Edits to a minibinder against a TIGR03086 family metal-binding protein

The surface this binder covers on its target, a TIGR03086 family metal-binding protein, combines an aromatic loop, neighboring hydrophobic patches and a helix lined with acidic and polar side chains. The binder is a helical miniprotein of 91 residues.

Target sequence: MNSTISSRYRRLSQQLSAAVDDLPTEAWNAPTPCEGWTVRDVLQHIVDTQRDFLGRHVDLEPATGEVRRDWENVRTLAQSVLADERGATSFEGFFGPTTIAEVVDRFYGMDLLVHRWDIARGAGTTAHQRLDDTDAAHYLEAARSHGDTLRMDGICGPEVPAPVDATTGERLLAFLGRDPRS

Starting binder sequence: SVLDGVKTLPELLAAVFAFVAERMDPEDGEALLRDGEDFLEENEGKSTAEILDNLLDLFEDRDVDIVNHGLSPLFFFFFPDFYRRYRKRRQ

Structure prediction before any mutation:
């Protein structure tokens, strides 16, 4: 079992749940920095992508159709998978041999961190906009290894320049095309 | 890794088509590879935005399920606008 991955997921998922719990009713339809996505759409994306990935490897209960409940259900399932031997399950991914835990951490954990910011910006909830420096450094390193390769030959668009005094979280957001101070 | 030697969007997409085709029924996989080759020829010289717009149609026509094939990380990480539009079409 990878206790570091499990602990990071627990922390990130708790932070996302707190951000969702603080949403005022009117904020659910607010636009976010993800163009064309409302706050509700961002959370639905988080739910859908984790359910689709985990469902390839474990049995799922049907989604309820209520995005908050579906989020709490999927994070509980993901946490349980990361906490036991299922997290070490190996398979052939697009980027080569990998495990459920590695994919969840590298991609879906980053999704929890960055999209919490998208949700909090859309809702105007400043308390949830700060990204932890250690978690941001973890994901920035991973994102740079793939993103630098794809940007070298113009495969994906340029990153947003980071402010000169940027925190690590702001640097991650800028790398991913967000303006962390707009 | 499948990204070794990949330097352009067409090369990346060719790797995606190959990865998905290997995981489909042989007849569907062969059809995807043929349509993928035609797609890349038809889109030669086009911008990334144009290629990605046209890719939505190919994935719909061939019922390519990038989520079910484990490609979500690639697309929502590097092509998030494409991924959002892809998901909306499949709702």
């Amino acid at each position: 079992m990878n206790s570091t991955i499990s602990s990071r997921y627990r922390r990130l998922s708790q932070q996302l749940s707190a951000a969702v719990d603080d949403l005022p009713t009117e904020a659910w339809n607010a636009p976010t920095p993800c163009e064309g996505w409302t706050v509700r759409d961002v959370l639905q994306h988080i739910v859908d992508t984790q359910r689709d990935f985990l469902g390839r490897h474990v049995d799922l209960e049907p989604a309820t159709g209520e995005v908050r409940r579906d989020w709490e259900n999927v994070r509980t399932l993901a946490q349980s998978v990361l906490a036991d031997e299922r997290g070490a399950t190996s398979f052939e991914g697009f980027f080569g041999p990998t495990t459920i835990a590695e994919v969840v951490d590298r991609f879906y954990g980053m999704d929890l961190l960055v999209h919490r910011w998208d949700i909090a910006r859309g809702a105007g909830t400043t308390a949830h906009q700060r990204l932890d420096d250690t978690d941001a450094a973890h994901y920035l390193e991973a994102a740079r290894s793939h993103g630098d390769t794809l940007r070298m030959d113009g495969i994906c668009g340029p990153e947003v320049p980071a402010p000169v005094d940027a925190t690590t979280g702001e640097r991650l957001l800028a790398f991913l095309g967000r303006d962390p101070r707009s | 890794s499948v990204l070794d030697g990949v330097k352009t969007l067409p090369e990346l997409l060719a790797a995606v088509f190959a990865f998905v085709a290997e995981r489909m029924d042989p007849e569907d996989g062969e059809a995807l590879l043929r349509d993928g080759e035609d797609f890349l020829e038809e889109n030669e010289g086009k911008s990334t935005a144009e290629i990605l717009d046209n890719l939505l149609d190919l994935f719909e026509d061939r019922d390519v399920d990038i989520v079910n094939h484990g490609l979500s990380p690639l697309f929502f990480f590097f092509f998030p606008d494409f991924y959002r539009r892809y998901r909306k079409r499949r709702q």

Every structure and every effect on binding described here is computed rather than measured. Each trial edits the working design, meaning the best one so far, and is compared with it.

Would T8S+V67I be expected to raise or lower binding, given that the binder's Thr8 grazes target Ile155 and its Val67 rests against target Asp52? Neither; predicted binding is essentially unchanged, and the starting design stays. Ser8 and Ile67 keep the same contacts, as might be expected of conservative swaps in loops.

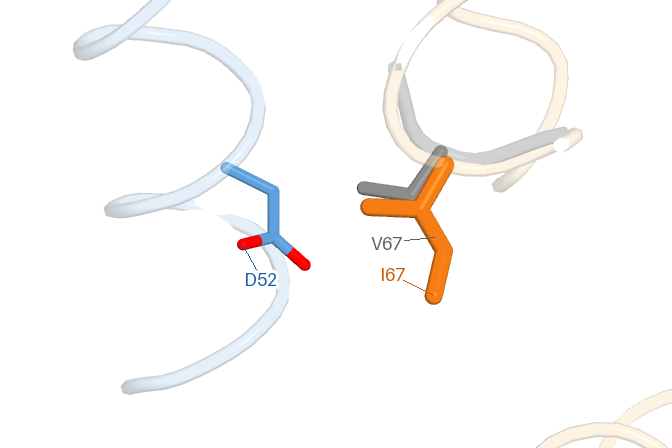
V67I beside target Asp52, with the old side chain gray, the new one orange and the target's residues blue. The close-ups each come from a single predicted structure, whose polar contacts are dashed; some don't hold up in repeat predictions, and the text doesn't count them.

The binder's Leu9, in helix 1, brushes target Ile155, while its Phe78, in helix 4, lies against target His146, Gly147 and Leu150. With L9V+F78S present, would this be modelled as a poorer binder? Yes, it is predicted to be poorer, and the pair is dropped. The variant cannot be placed reliably on the target. Losing the aromatic ring is a plausible cause, though the two edits are not separated.

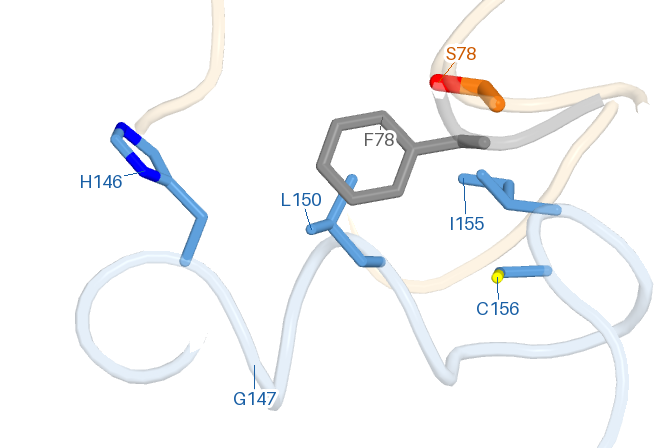
F78S near target His146, Gly147 and Leu150.

In which direction does G70I push computed binding, when it replaces a binder loop glycine that just reaches target Arg56? Steeply downward, by prediction, so glycine stays. No dependable bound arrangement emerges. Isoleucine branches right beside the backbone, and this loop may be unable to accommodate that shape.

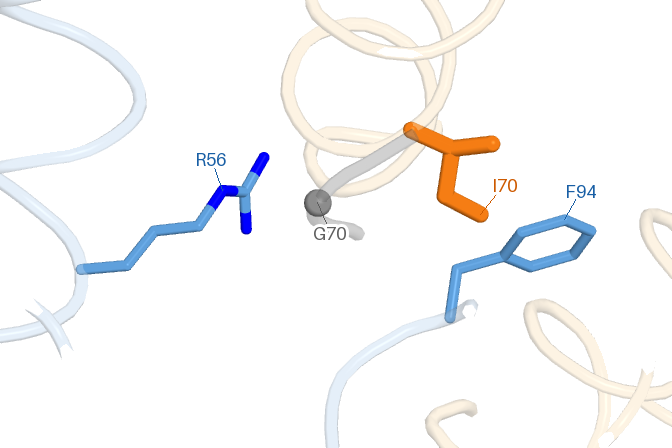
G70I near target Arg56 and Phe94.

The binder's Leu12, in helix 1, sits against target Phe94, and its loop residue Phe79 against target Ile155. Would L12K+F79W be expected to raise or lower binding? It is predicted to lower it by a lot, so neither edit is kept. How the variant would sit on the target is uncertain. Burying a charged lysine beside a phenyl ring is probably costly, but the bulkier tryptophan could also contribute.

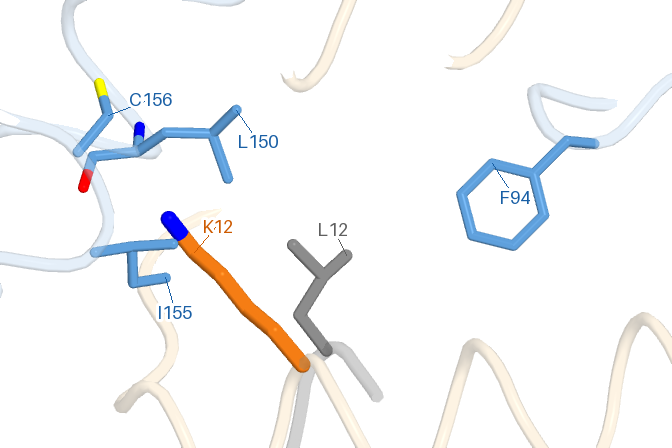
L12K near target Phe94, Leu150 and Ile155, with the variant laid onto the earlier design's pose.

Suppose G70Y were present, at the binder glycine that skims target Arg56. Would modelled binding suffer? No, it is predicted to be about as good as before, and the edit is not adopted. Tyr70 leans on target Arg56, His57 and Phe91. Binder Tyr83 gains a hydrogen bond to target Asp48, while binder Phe76 loses touch with target His45 and Asp111. Since a large ring fits here, isoleucine's problem is more likely shape than size.

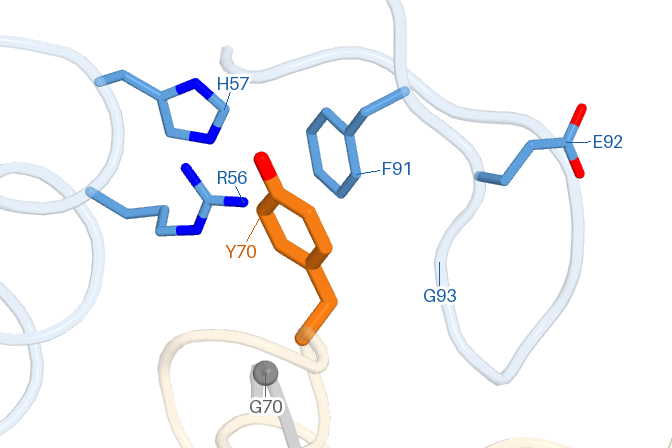
G70Y near target Arg56, His57 and Phe91.

The binder's loop residue Asn68 makes a backbone hydrogen bond with target Arg56. Which way is N68Y expected to push binding? Nowhere; predicted binding stays put, as does the working design. Tyr68 keeps the bond, which evidently does not need asparagine, and its added packing against Arg56 brings no clear benefit.

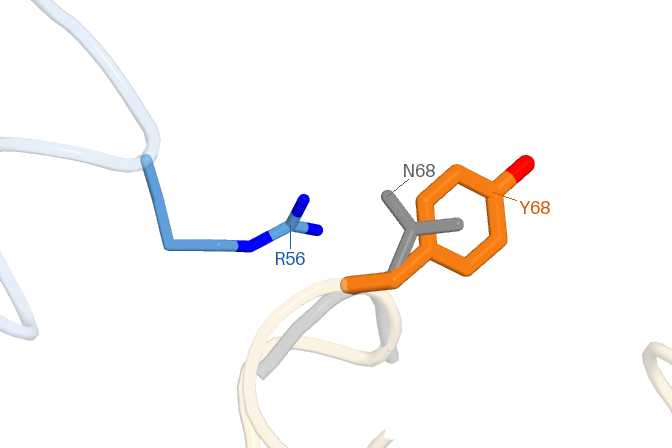
N68Y beside target Arg56, with the old binder laid onto the new pose.

Would R87M be expected to strengthen or weaken binding, given that Arg87, in binder helix 5, forms salt bridges with target Asp48 and Asp52? Probably neither, by the computation, and arginine remains. Met87 settles against target Trp37. Elsewhere, binder Asp65 nears the like-charged target Asp52, Val67 replaces Tyr83 against target Thr49, and Phe76 leaves target His45 and Asp111. The salt bridges may be worth little because water competes for the charges, or the new packing may offset their loss.

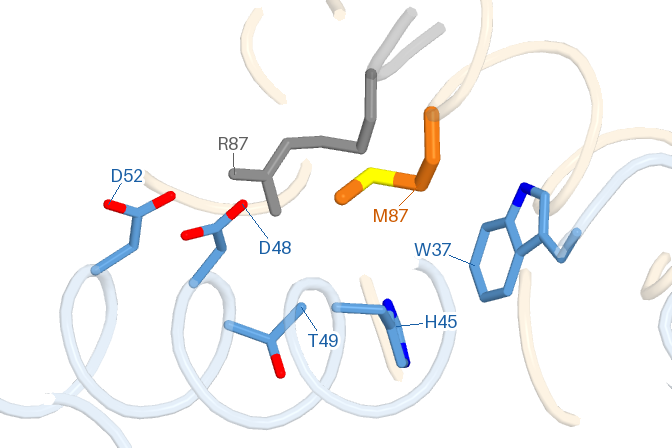
R87M near target Trp37, Asp48 and Asp52.

Suppose F78T alone removed the binder ring that lies on target His146, Gly147 and Leu150. Would a poorer binder be expected? Yes, the prediction is for weaker binding, so Phe78 stays. Thr78 reaches only Leu150, and the binder shifts, losing Phe76's contact with target Asp111, Tyr83's with target Thr49 and Arg87's salt bridge to target Asp52. Together with the serine trial, this suggests that a large hydrophobic side chain here helps seat the whole binder.

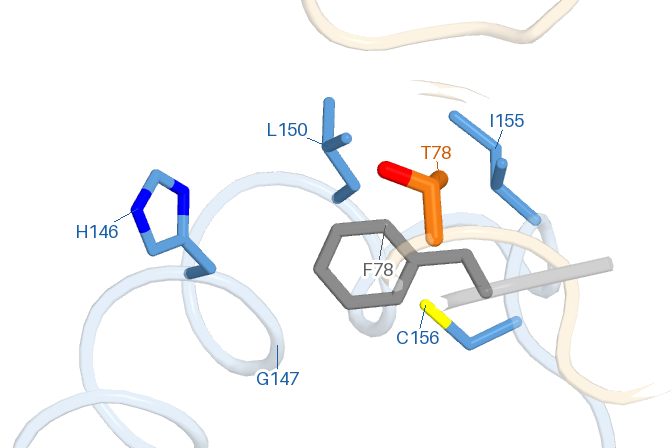
F78T near target His146, Gly147 and Leu150.

Phe19, in binder helix 1, covers target Gly93 and Phe94, while Leu74, in helix 4, meets target Phe94 and Phe95. In which direction is F19L+L74V predicted to move binding? In neither; modelled binding holds level, and the pair is set aside. Leu19 retains Phe94, and Val74 still touches both rings. Binder Tyr83 trades packing on target His45 for a hydrogen bond to Asp52, and binder Arg84 gains a salt bridge to target Asp41. These gains may compensate for the smaller side chains.

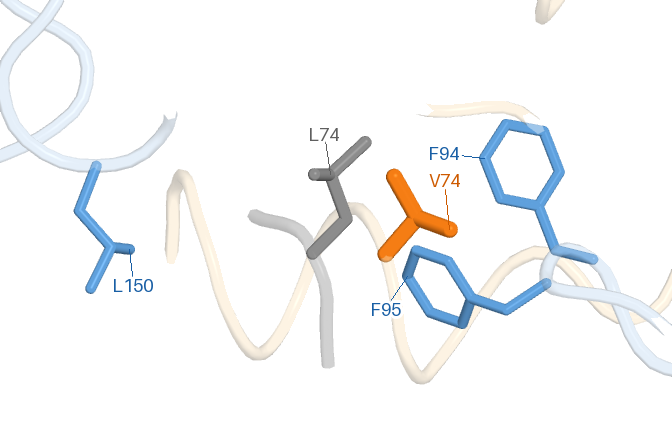
L74V near target Phe94, Phe95 and Leu150.

The binder's Leu3, in the opening loop, touches target Phe95, and its Leu74 touches Phe94 and Phe95. Would L3Y+L74F be expected to raise or lower binding? Raise it, most likely, and this variant becomes the working design. Tyr3 contacts both rings and target His146, and hydrogen bonds to His146 and Thr149. Phe74 keeps leucine's partners. Binder Pro73 gains target Phe53 and Val103, while Tyr83 again exchanges His45 for a bond to Asp52. Fuller aromatic packing around the target loop may explain the gain, but this trial cannot credit either edit alone.

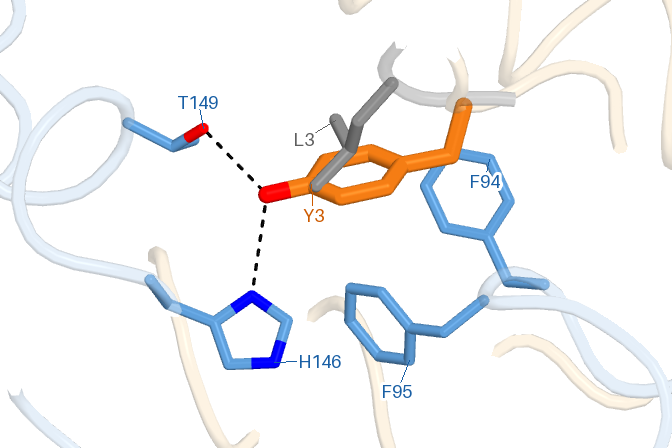
L3Y near target Phe94, Phe95, His146 and Thr149.

Suppose R23E reversed the charge of a residue in binder helix 1 that lightly touches target Glu92. Would the design be expected to bind less well? Yes, according to the prediction, so Arg23 is retained. Glu23 has no lasting contact with the target, although binder Arg87 adds packing on target Asp52. A loose attraction to Glu92 has probably turned into repulsion.

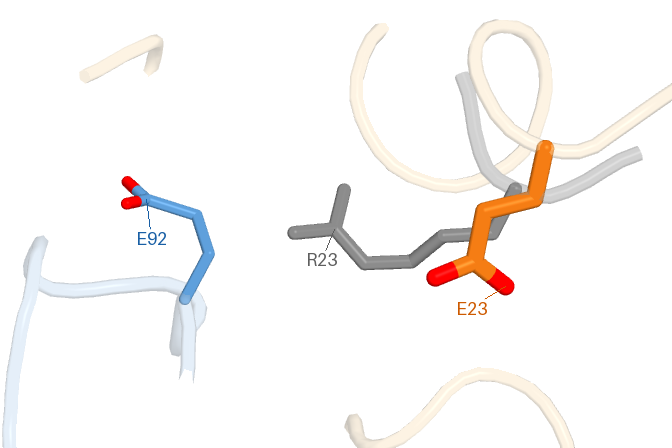
R23E beside target Glu92.

In the working design, Phe76 of binder helix 4 presses against target His45, Thr49, Phe107, Tyr108 and Asp111. Which way does F76G push predicted binding? Strongly upward in the computation, and the edit joins the working design. Gly76 makes a backbone hydrogen bond to His45. Binder Lys7 gains a salt bridge to target Asp148 and binder Asp81 a hydrogen bond to target Trp37, while binder Phe77 loses target His146. The ring may have been crowding a partly polar site, so that removing it lets the backbone approach.

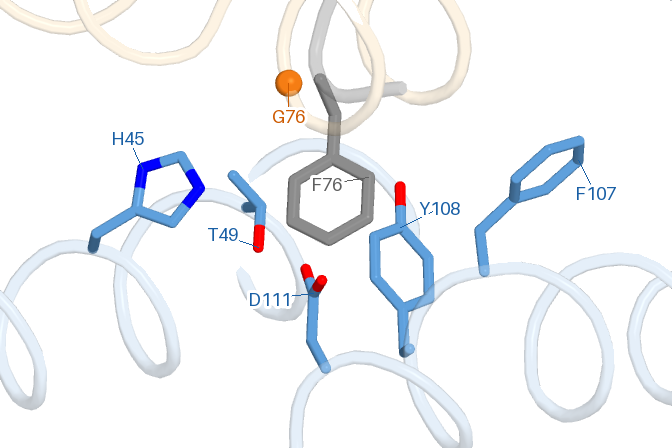
F76G near target His45, Thr49, Phe107, Tyr108 and Asp111.

Binder Tyr3 now rests on target Phe94 and Phe95 and hydrogen bonds to Thr149. Would going back with Y3L be expected to raise or lower binding? Neither; predicted binding is about the same, and Tyr3 stays. Leu3 touches both rings without the hydrogen bond, which therefore seems dispensable. This hints that Phe74 supplies much of the earlier gain, though the arrival of Gly76 clouds the comparison.

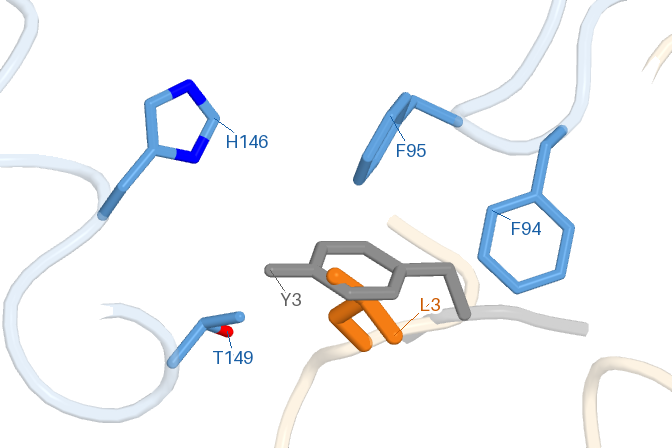
Y3L near target Phe94, Phe95 and Thr149.

Pro73, in binder helix 4, nestles against target Phe53, Val103 and Phe107. Would P73I be predicted to make a poorer binder? Yes, it is modelled as poorer, and proline is kept. Ile73 touches the same residues, so the contacts do not explain the drop. Proline's rigid, compact ring may help shape this end of the helix.

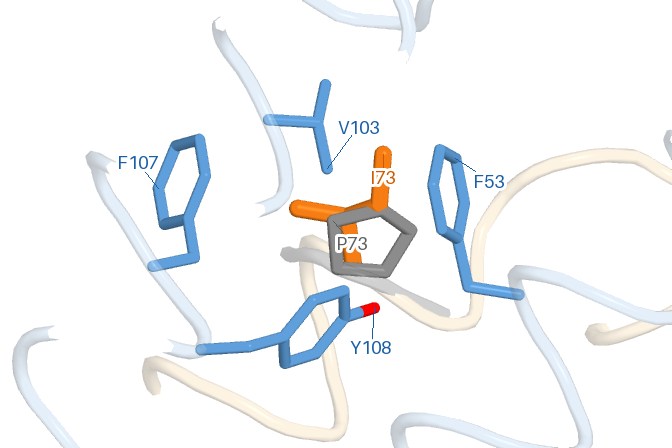
P73I near target Phe53, Val103 and Phe107.

Where does S1T push computed binding, when the binder's terminal serine only brushes target Phe94, Phe95 and Gly96? Nowhere that the prediction can distinguish, so serine remains. Thr1 makes the same faint contacts, and an extra methyl group probably matters little at a chain end.

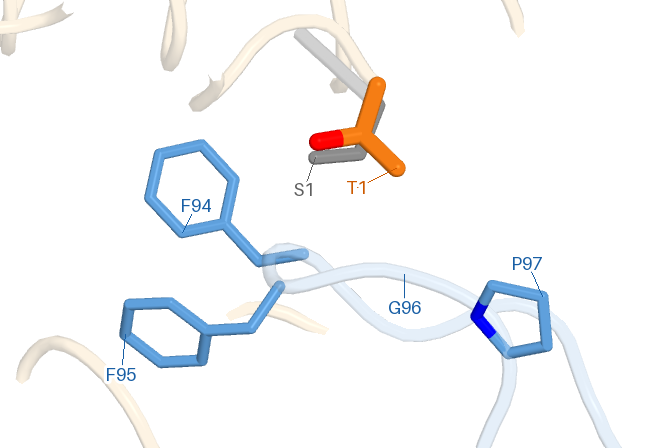
S1T near target Phe94, Phe95 and Gly96.

Would V2F, at a binder loop valine lying against target Phe94, be expected to raise or lower binding? Neither; it would likely change little, and valine stays. Phe2 reaches Phe95 as well, while binder Tyr3 gains packing on target Thr149 and binder Phe77 on target His146. However, binder Lys7 loses its salt bridge to target Asp148 and binder Thr48 its contact with target Gly154, so gains and losses may cancel.

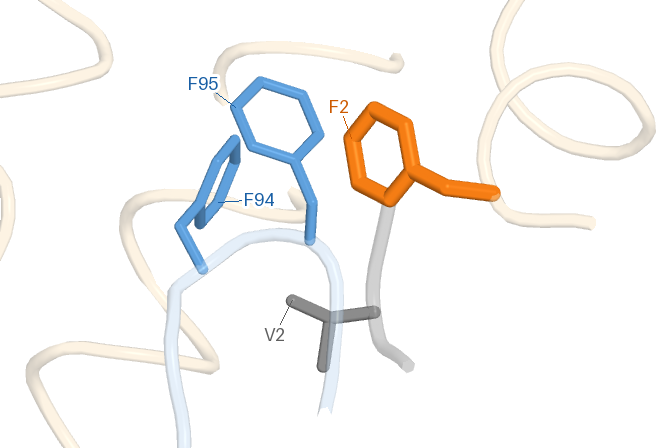
V2F beside target Phe94 and Phe95, with the old binder laid onto the new pose.

The best design overall carries L3Y+L74F+F76G. It is predicted to bind far better than the start, and its interface is modelled with confidence.

Final binder sequence: SVYDGVKTLPELLAAVFAFVAERMDPEDGEALLRDGEDFLEENEGKSTAEILDNLLDLFEDRDVDIVNHGLSPFFGFFFPDFYRRYRKRRQ

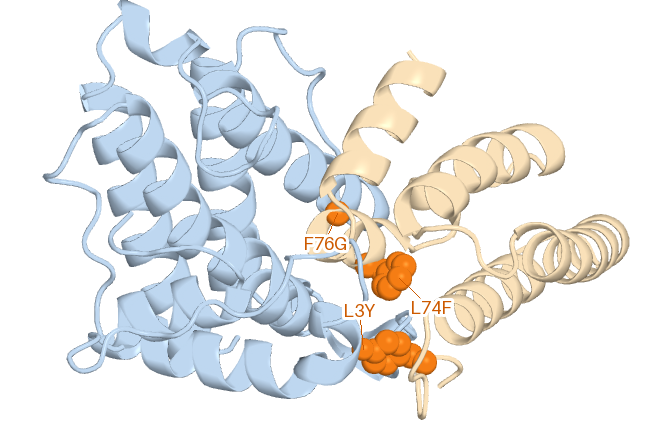
The whole final complex, with the target pale blue, the binder pale orange and the side chains that differ from the start as orange spheres.

What, then, does this target want from a binder? The predictions favor a hydrophobic cradle around target Phe94 and Phe95, built from binder positions 2, 3, 12, 15, 16, 19, 71 and 74. Phenylalanine probably helps at 74, and either leucine or tyrosine serves at 3. In binder helix 4 they favor proline at 73, a large hydrophobic ring at 78 against target Leu150, and glycine over phenylalanine at 76, where the backbone can bond to target His45. Arginine suits position 23 better than glutamate near target Glu92, whereas the salt bridges of binder Arg87 appear replaceable.

The predictions disfavor isoleucine at 70 or 73, small polar residues at 78, and lysine at 12 combined with tryptophan at 79. They also caution against adding contacts for their own sake, since new rings at 2, 68 and 70 touch more of the target without improving computed binding.